Mutating a minibinder against a DUF2795 domain-containing protein

The target is a DUF2795 domain-containing protein from Intrasporangiaceae.

Target sequence: MTDEEVRRMTMVHPAPGTTGDRADGSLAADLADLRLVLADQSFPARQDDLIAACLGRGTPSRLCCRLAKLSREAVYDDLGQVLADVEAAALATG

Starting binder sequence: NEEEEEEDEERFERILERLFRLIRKVYKKIKRRIRKAKEDGDDEEEYRRLEKLLRKVLRIYAYILDTMDNREKILEEAEEIMKILEELEKEV

Predicted structure:
């Protein structure tokens, strides 16, 4: 990797794993994907119910990990509440 | 060193894949039994038993997902978790 390539990457995109593009893009894309995965989910629902939906569909681990960060005790009344907590958990750990 | 780090990562990935494969196997077996119990009109006690097994498998899955960032902990606990999953499978 040349010095010019490193500078270009560093100036536009900070080191991998710290860029806002990766974190923001990954979270936004994951939220959109979770909306699709959970589109048919019955509510009220708990973390176990959401995890089961992912497991039954063969959902990528990255998405399932997002749901695993939710409180086991929370009861969600709709998908909007789920996605809000996924976003909050991601920002808190970031 | 790098060769030792790569071997540890490969071992972790293999163990993690085995854990997820076993989880999916047990989950699918439980789901099949729940469907059959509904079709056969089995009593609520059998249905509740199967649901308890399902919740245990899902909690184990969630634990692994939440713990994946800690390779050492997963490697340390994998054998015990696999034994628990195998016992759950026998109870189905």
């Amino acid at each position: 990797m040349t010095d010019e390539e490193v500078r270009r990457m560093t100036m536009v995109h900070p080191a991998p794993g710290t860029t806002g593009d990766r974190a923001d893009g990954s979270l936004a894309a994951d939220l959109a994907d979770l909306r699709l995965v959970l589109a048919d989910q019955s509510f009220p629902a708990r973390q176990d119910d959401l995890i089961a939906a992912c497991l039954g569909r063969g959902t990528p681990s990255r998405l399932c990990c997002r749901l695993a960060k939710l409180s086991r005790e929370a009861v969600y009344d709709d998908l909007g509440q789920v996605l809000a907590d996924v976003e909050a958990a991601a920002l808190a750990t970031g | 060193n790098e060769e030792e780090e790569e071997e540890d990562e490969e071992r972790f990935e293999r163990i993690l894949e085995r854990l997820f494969r076993l989880i999916r196997k047990v989950y699918k077996k439980i789901k099949r039994r729940i469907r059959k119990a509904k079709e056969d009109g089995d009593d609520e006690e059998e249905y509740r038993r199967l649901e308890k097994l399902l919740r245990k498998v899902l909690r184990i899955y969630a634990y692994i997902l939440d713990t994946m960032d800690n390779r050492e902990k997963i490697l340390e606990e994998a054998e015990e978790i696999m034994k628990i999953l195998e016992e759950l499978e026998k109870e189905v």

All structures and binding outcomes here are predictions from modelled complexes, not measurements.

By the model's reckoning, the L65Y variant is a far weaker binder than the starting design. In the binder's second helix, L65 rests against target C64, C65 and A68. With tyrosine there, the binder has no reliable placement on the target. The larger, hydroxyl-bearing ring probably does not fit this patch of small side chains. The starting design stays.

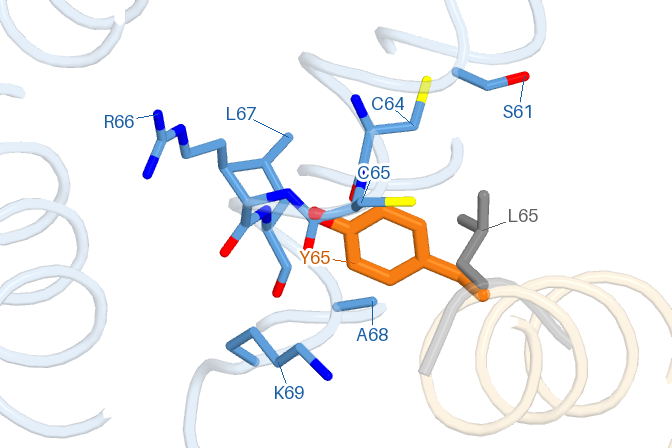
L65Y overlaid on the earlier pose near target C64, C65 and A68, with the old side chain gray, the new one orange and target residues blue. Throughout, dashed lines are the polar contacts of just the one model drawn; a bond that most other predictions lack is treated as absent in the text.

When it comes to D66R, predicted binding gets better. The second-helix aspartate forms a salt bridge and a backbone hydrogen bond with target K69, whereas arginine lies against target A68. Binder R59 also ends up near the like-charged target R72. These contacts do not readily explain the gain. D66R is carried forward.

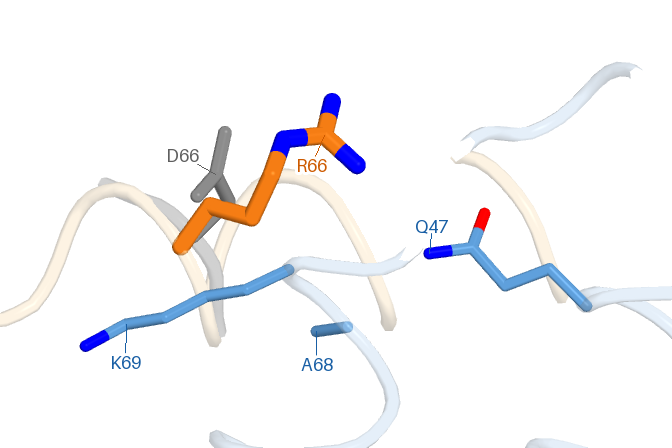
D66R with target Q47, A68 and K69.

Judged against the best design so far, the L58A variant's modelled hold on the target is looser. L58, in the second helix, meets target I51 and A52. Alanine keeps both and also touches target D48, but a lone methyl group presumably buries less nonpolar surface. Leucine stays.

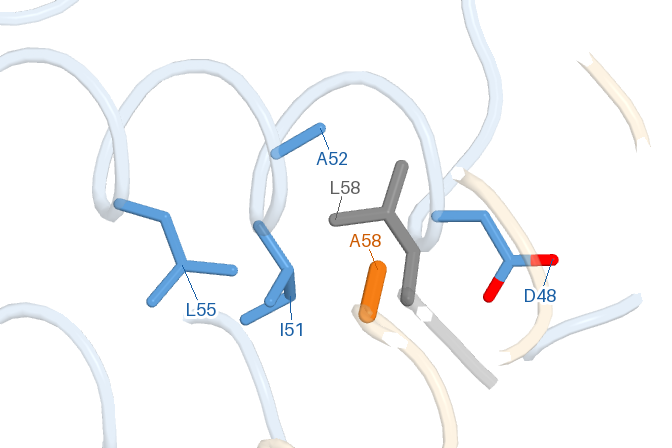
L58A with target D48, I51, A52 and L55.

The variant with R59Q and R66L is computed to bind about as well as the best design so far. In the second helix, Q59 gives up a salt bridge to target D48 but also removes a positive charge near target R72. L66 keeps the contact with target A68 and adds K69. The effects may offset each other, though neither arginine appears indispensable. Neither mutation is kept.

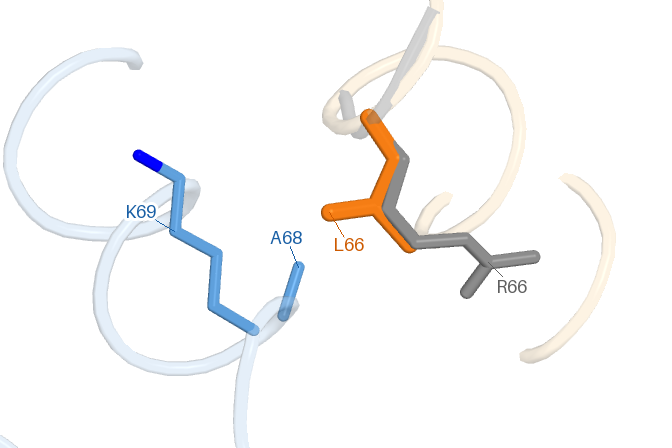
R66L with target A68 and K69, the old binder overlaid on the new pose.

With Y27S, predicted binding gets worse. Y27 reaches from the binder's first helix to cover target L55 and G56. Serine only grazes L55, and the binder shifts its position. A short polar side chain seems a poor substitute for a broad ring here, and the mutation is dropped.

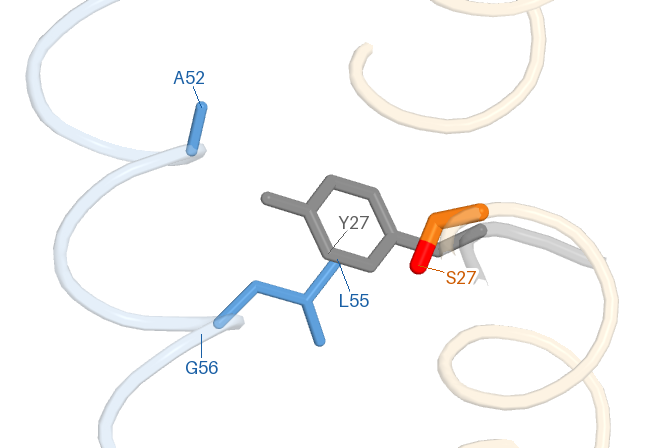
Y27S with target A52, L55 and G56.

Against the best design so far, the variant with R24S and L58F has a far looser predicted hold. Beforehand, first-helix R24 leans on target L55, and binder L58 on target I51 and A52. Afterwards, no dependable bound arrangement emerges. Crowding by phenylalanine, loss of the arginine contact or both could be responsible. Both mutations are discarded.

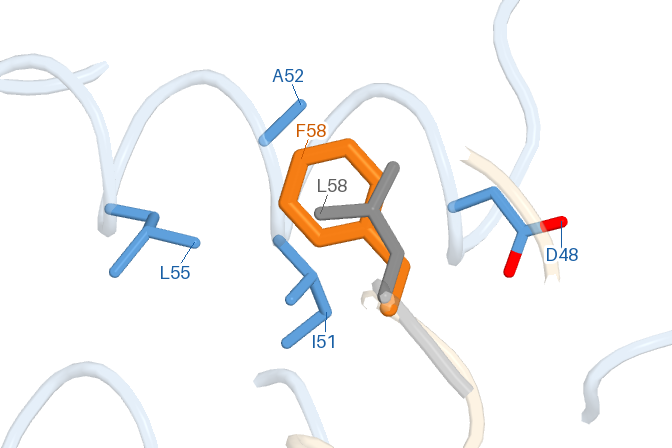
L58F overlaid on the earlier pose, with target D48, I51, A52 and L55.

The model makes the A62G variant a weaker binder than the best design so far. Second-helix A62 lightly brushes target Q47, I51 and A68. Glycine retains only the faint touch on A68, and binder L58 loses its contact with target I51. The methyl group may fill a small gap or steady the helix, which glycine tends to loosen. Alanine stays.

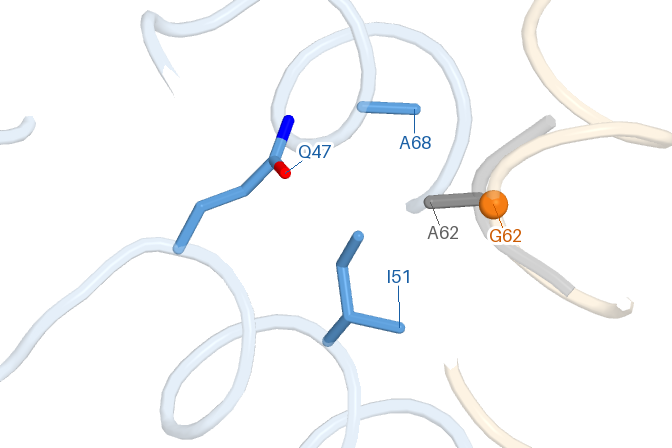
A62G with target Q47, I51 and A68.

For L58F together with R66Y, predicted binding gets far worse. In the best design so far, binder L58 sits on target I51 and A52, and binder R66 on target A68. The variant cannot be placed with confidence. Both variants containing F58 behave this way, which suggests the ring is too bulky, although neither isolates it. The pair is dropped.

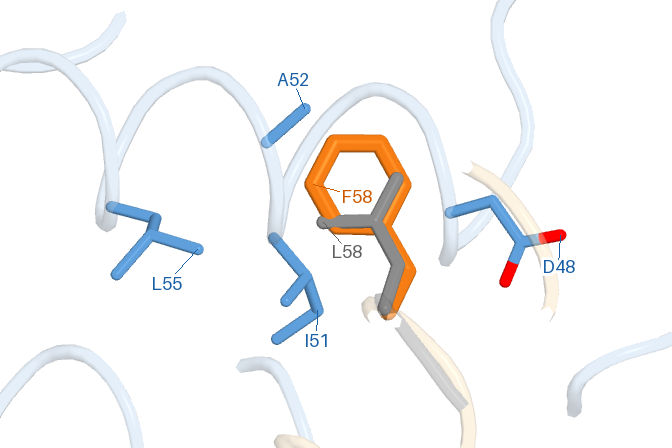
L58F superimposed on the earlier pose beside target D48, I51, A52 and L55.

Compared with the best design so far, the Y27F variant's modelled hold is firmer. Phenylalanine preserves tyrosine's contacts with target L55 and G56 and adds packing against A52. The tyrosine hydrogen bonds to the backbone of target A52 in the starting design, but no longer does so after D66R. Removing the hydroxyl may therefore cost little and let the ring settle closer. Y27F joins D66R.

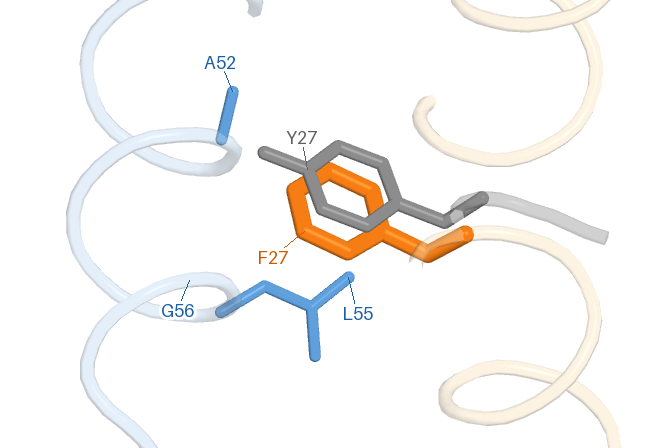
Y27F with target A52, L55 and G56.

By the model's reckoning, the F27L variant is a far weaker binder than the best design so far. F27 spans target A52, L55 and G56, while leucine leaves the binder's placement uncertain. Nonpolar character alone is apparently not enough, and a flat ring may lie better over the backbone exposed at a glycine. Phenylalanine stays.

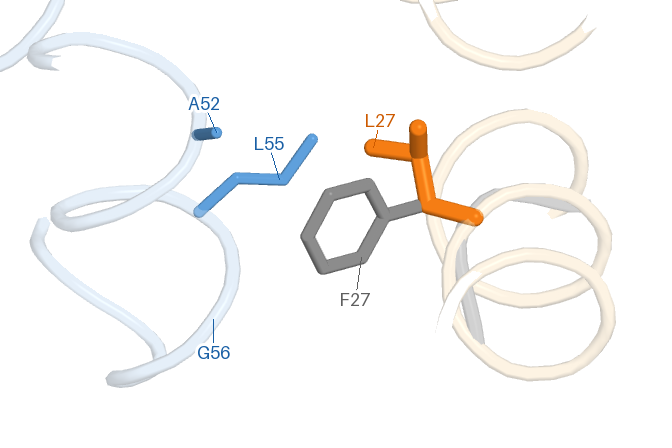
F27L overlaid on the earlier pose, with target A52, L55 and G56.

When it comes to L65V, predicted binding gets much worse. Valine keeps target C65 and A68 but trades C64 for K69. Binder Y61 gains a contact with target A68, binder R66 loses its own, and binder F20 leaves target S61. Valine is shorter and branches next to the backbone, so together with L65Y this suggests a site that needs leucine's reach and shape. L65 is retained.

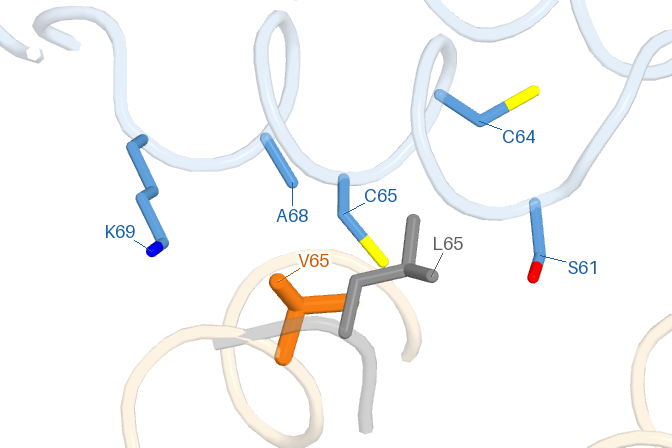
L65V with target S61, C64, C65, A68 and K69.

Judged against the best design so far, the variant with F20D and L58V has a firmer predicted hold. In the first helix, F20 rests on target S61, which aspartate only skims. V58 meets target D48, I51 and A52, as leucine does just before the change. Binder I23 and R24 regain contact with target L55, and R24 adds a hydrogen bond to the backbone of target T59. The smaller side chains may let the first helix seat better, but neither mutation can be credited alone. Both are carried forward.

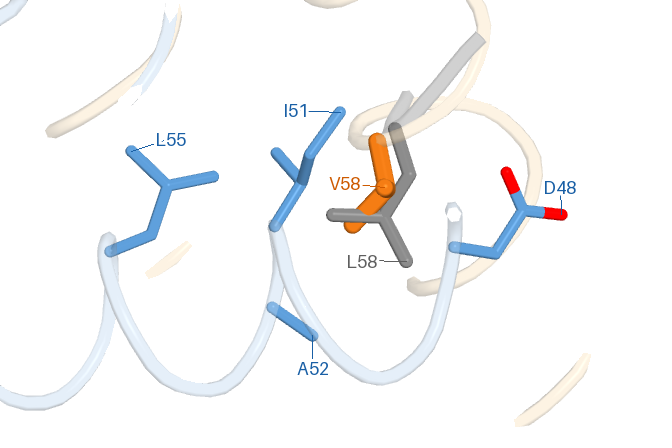
L58V with target D48, I51, A52 and L55.

The variant with E2S and R32T is modelled as about as good a binder as the best design so far. Neither first-helix position has a lasting contact with the target before or after, which probably explains the indifference. The mutations are not kept.

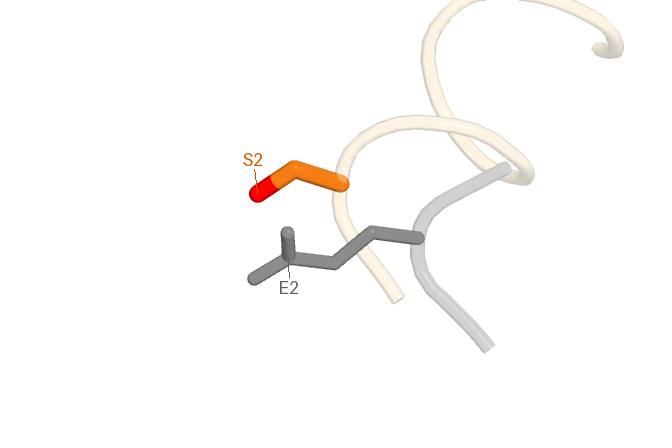
E2S, with the old binder overlaid on the new pose and no target residue near enough to draw.

With E17D and E91M, predicted binding stays about where it is. These positions, in the first and third helices respectively, make no stable target contact in either form. A salt bridge appears between binder D69 and target K69, but brings no evident benefit. The pair is set aside.

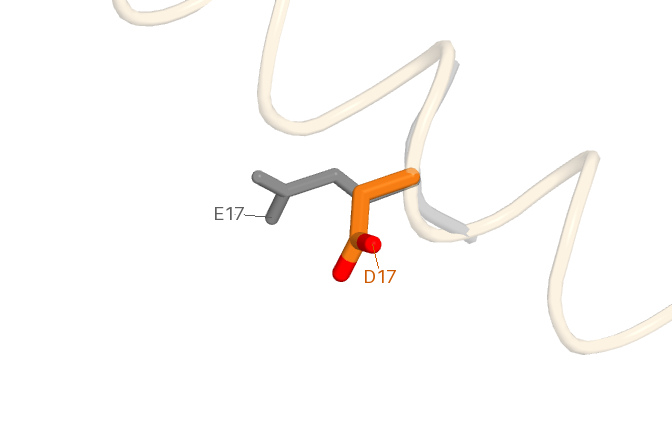
E17D, with no target residue near enough to draw.

Relative to the best design so far, the Y61L variant's computed hold is far looser. From the second helix, Y61 bridges target I51, L55 and C64, whereas leucine reaches only L55. Binder I23 also loses target L55, and a new hydrogen bond from binder R24 to target S61 does not compensate. The large ring probably ties the two nonpolar patches together. Tyrosine stays.

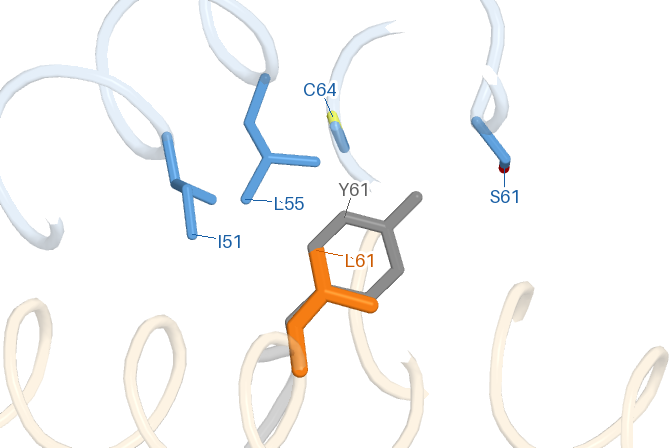
Y61L with target I51, L55, S61 and C64.

By the model's estimate, the variant with E76R and E79P binds about as well as the best design so far. Both positions lie in the third helix, and neither the old nor the new residues steadily engage the target. Proline usually strains a helix, so this result is no assurance about folding. Neither mutation is adopted.

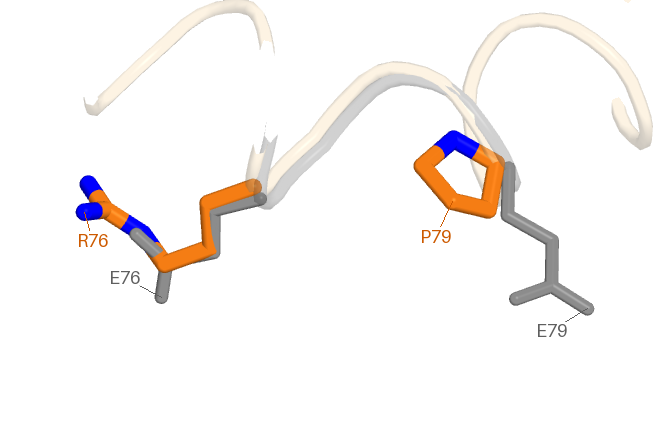
E76R and E79P, with no target residue near enough to draw.

For R55E, predicted binding gets worse. Second-helix R55 forms a salt bridge with target D48, while glutamate has no persistent partner on the target. The likely cost is the lost charge pair, perhaps compounded by repulsion between the two acids. Arginine stays.

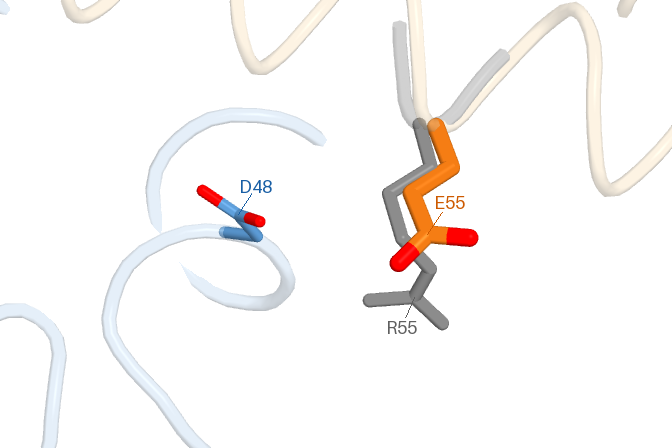
R55E with target D48.

Judged against the best design so far, the R21A variant's modelled hold is neither appreciably firmer nor looser. Neither arginine nor alanine at this first-helix position keeps a contact with the target, so the charge seems dispensable. The mutation is not carried forward.

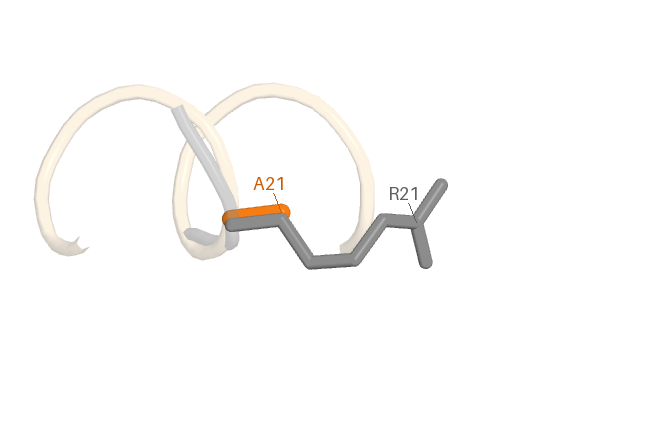
R21A, with no target residue near enough to draw.

The best design overall carries F20D, Y27F, L58V and D66R, and is predicted to bind far better than the starting design.

Final binder sequence: NEEEEEEDEERFERILERLDRLIRKVFKKIKRRIRKAKEDGDDEEEYRRLEKLLRKVVRIYAYILRTMDNREKILEEAEEIMKILEELEKEV

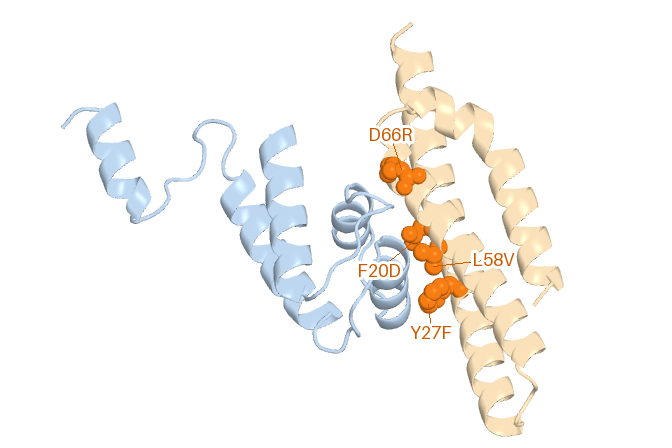
The whole final complex, with the target pale blue, the binder pale orange and side chains that differ from the start as orange spheres.

The predictions favor a binder that covers target I51, A52, L55, G56, C64, C65 and A68 with closely fitted, largely nonpolar side chains. On the binder, that means an aromatic ring at 27, with phenylalanine preferred to tyrosine, along with tyrosine at 61, alanine at 62 and leucine at 65. Position 58 suits a medium-sized aliphatic residue, and the best combination tried pairs valine there with D20. Binder I23 and R24 complete the cover of target L55, with R24 also bonding to the backbone of target T59.

Around this core, the predictions favor a positive charge at binder 55 facing target D48, and arginine over aspartate at binder 66, although leucine there is tolerated alongside Q59. They are largely indifferent to the mutations tried away from the interface. They argue against replacing the rings at binder 27 or 61 with smaller side chains, and against tyrosine or valine at 65, glycine at 62, glutamate at 55, and alanine or probably phenylalanine at 58.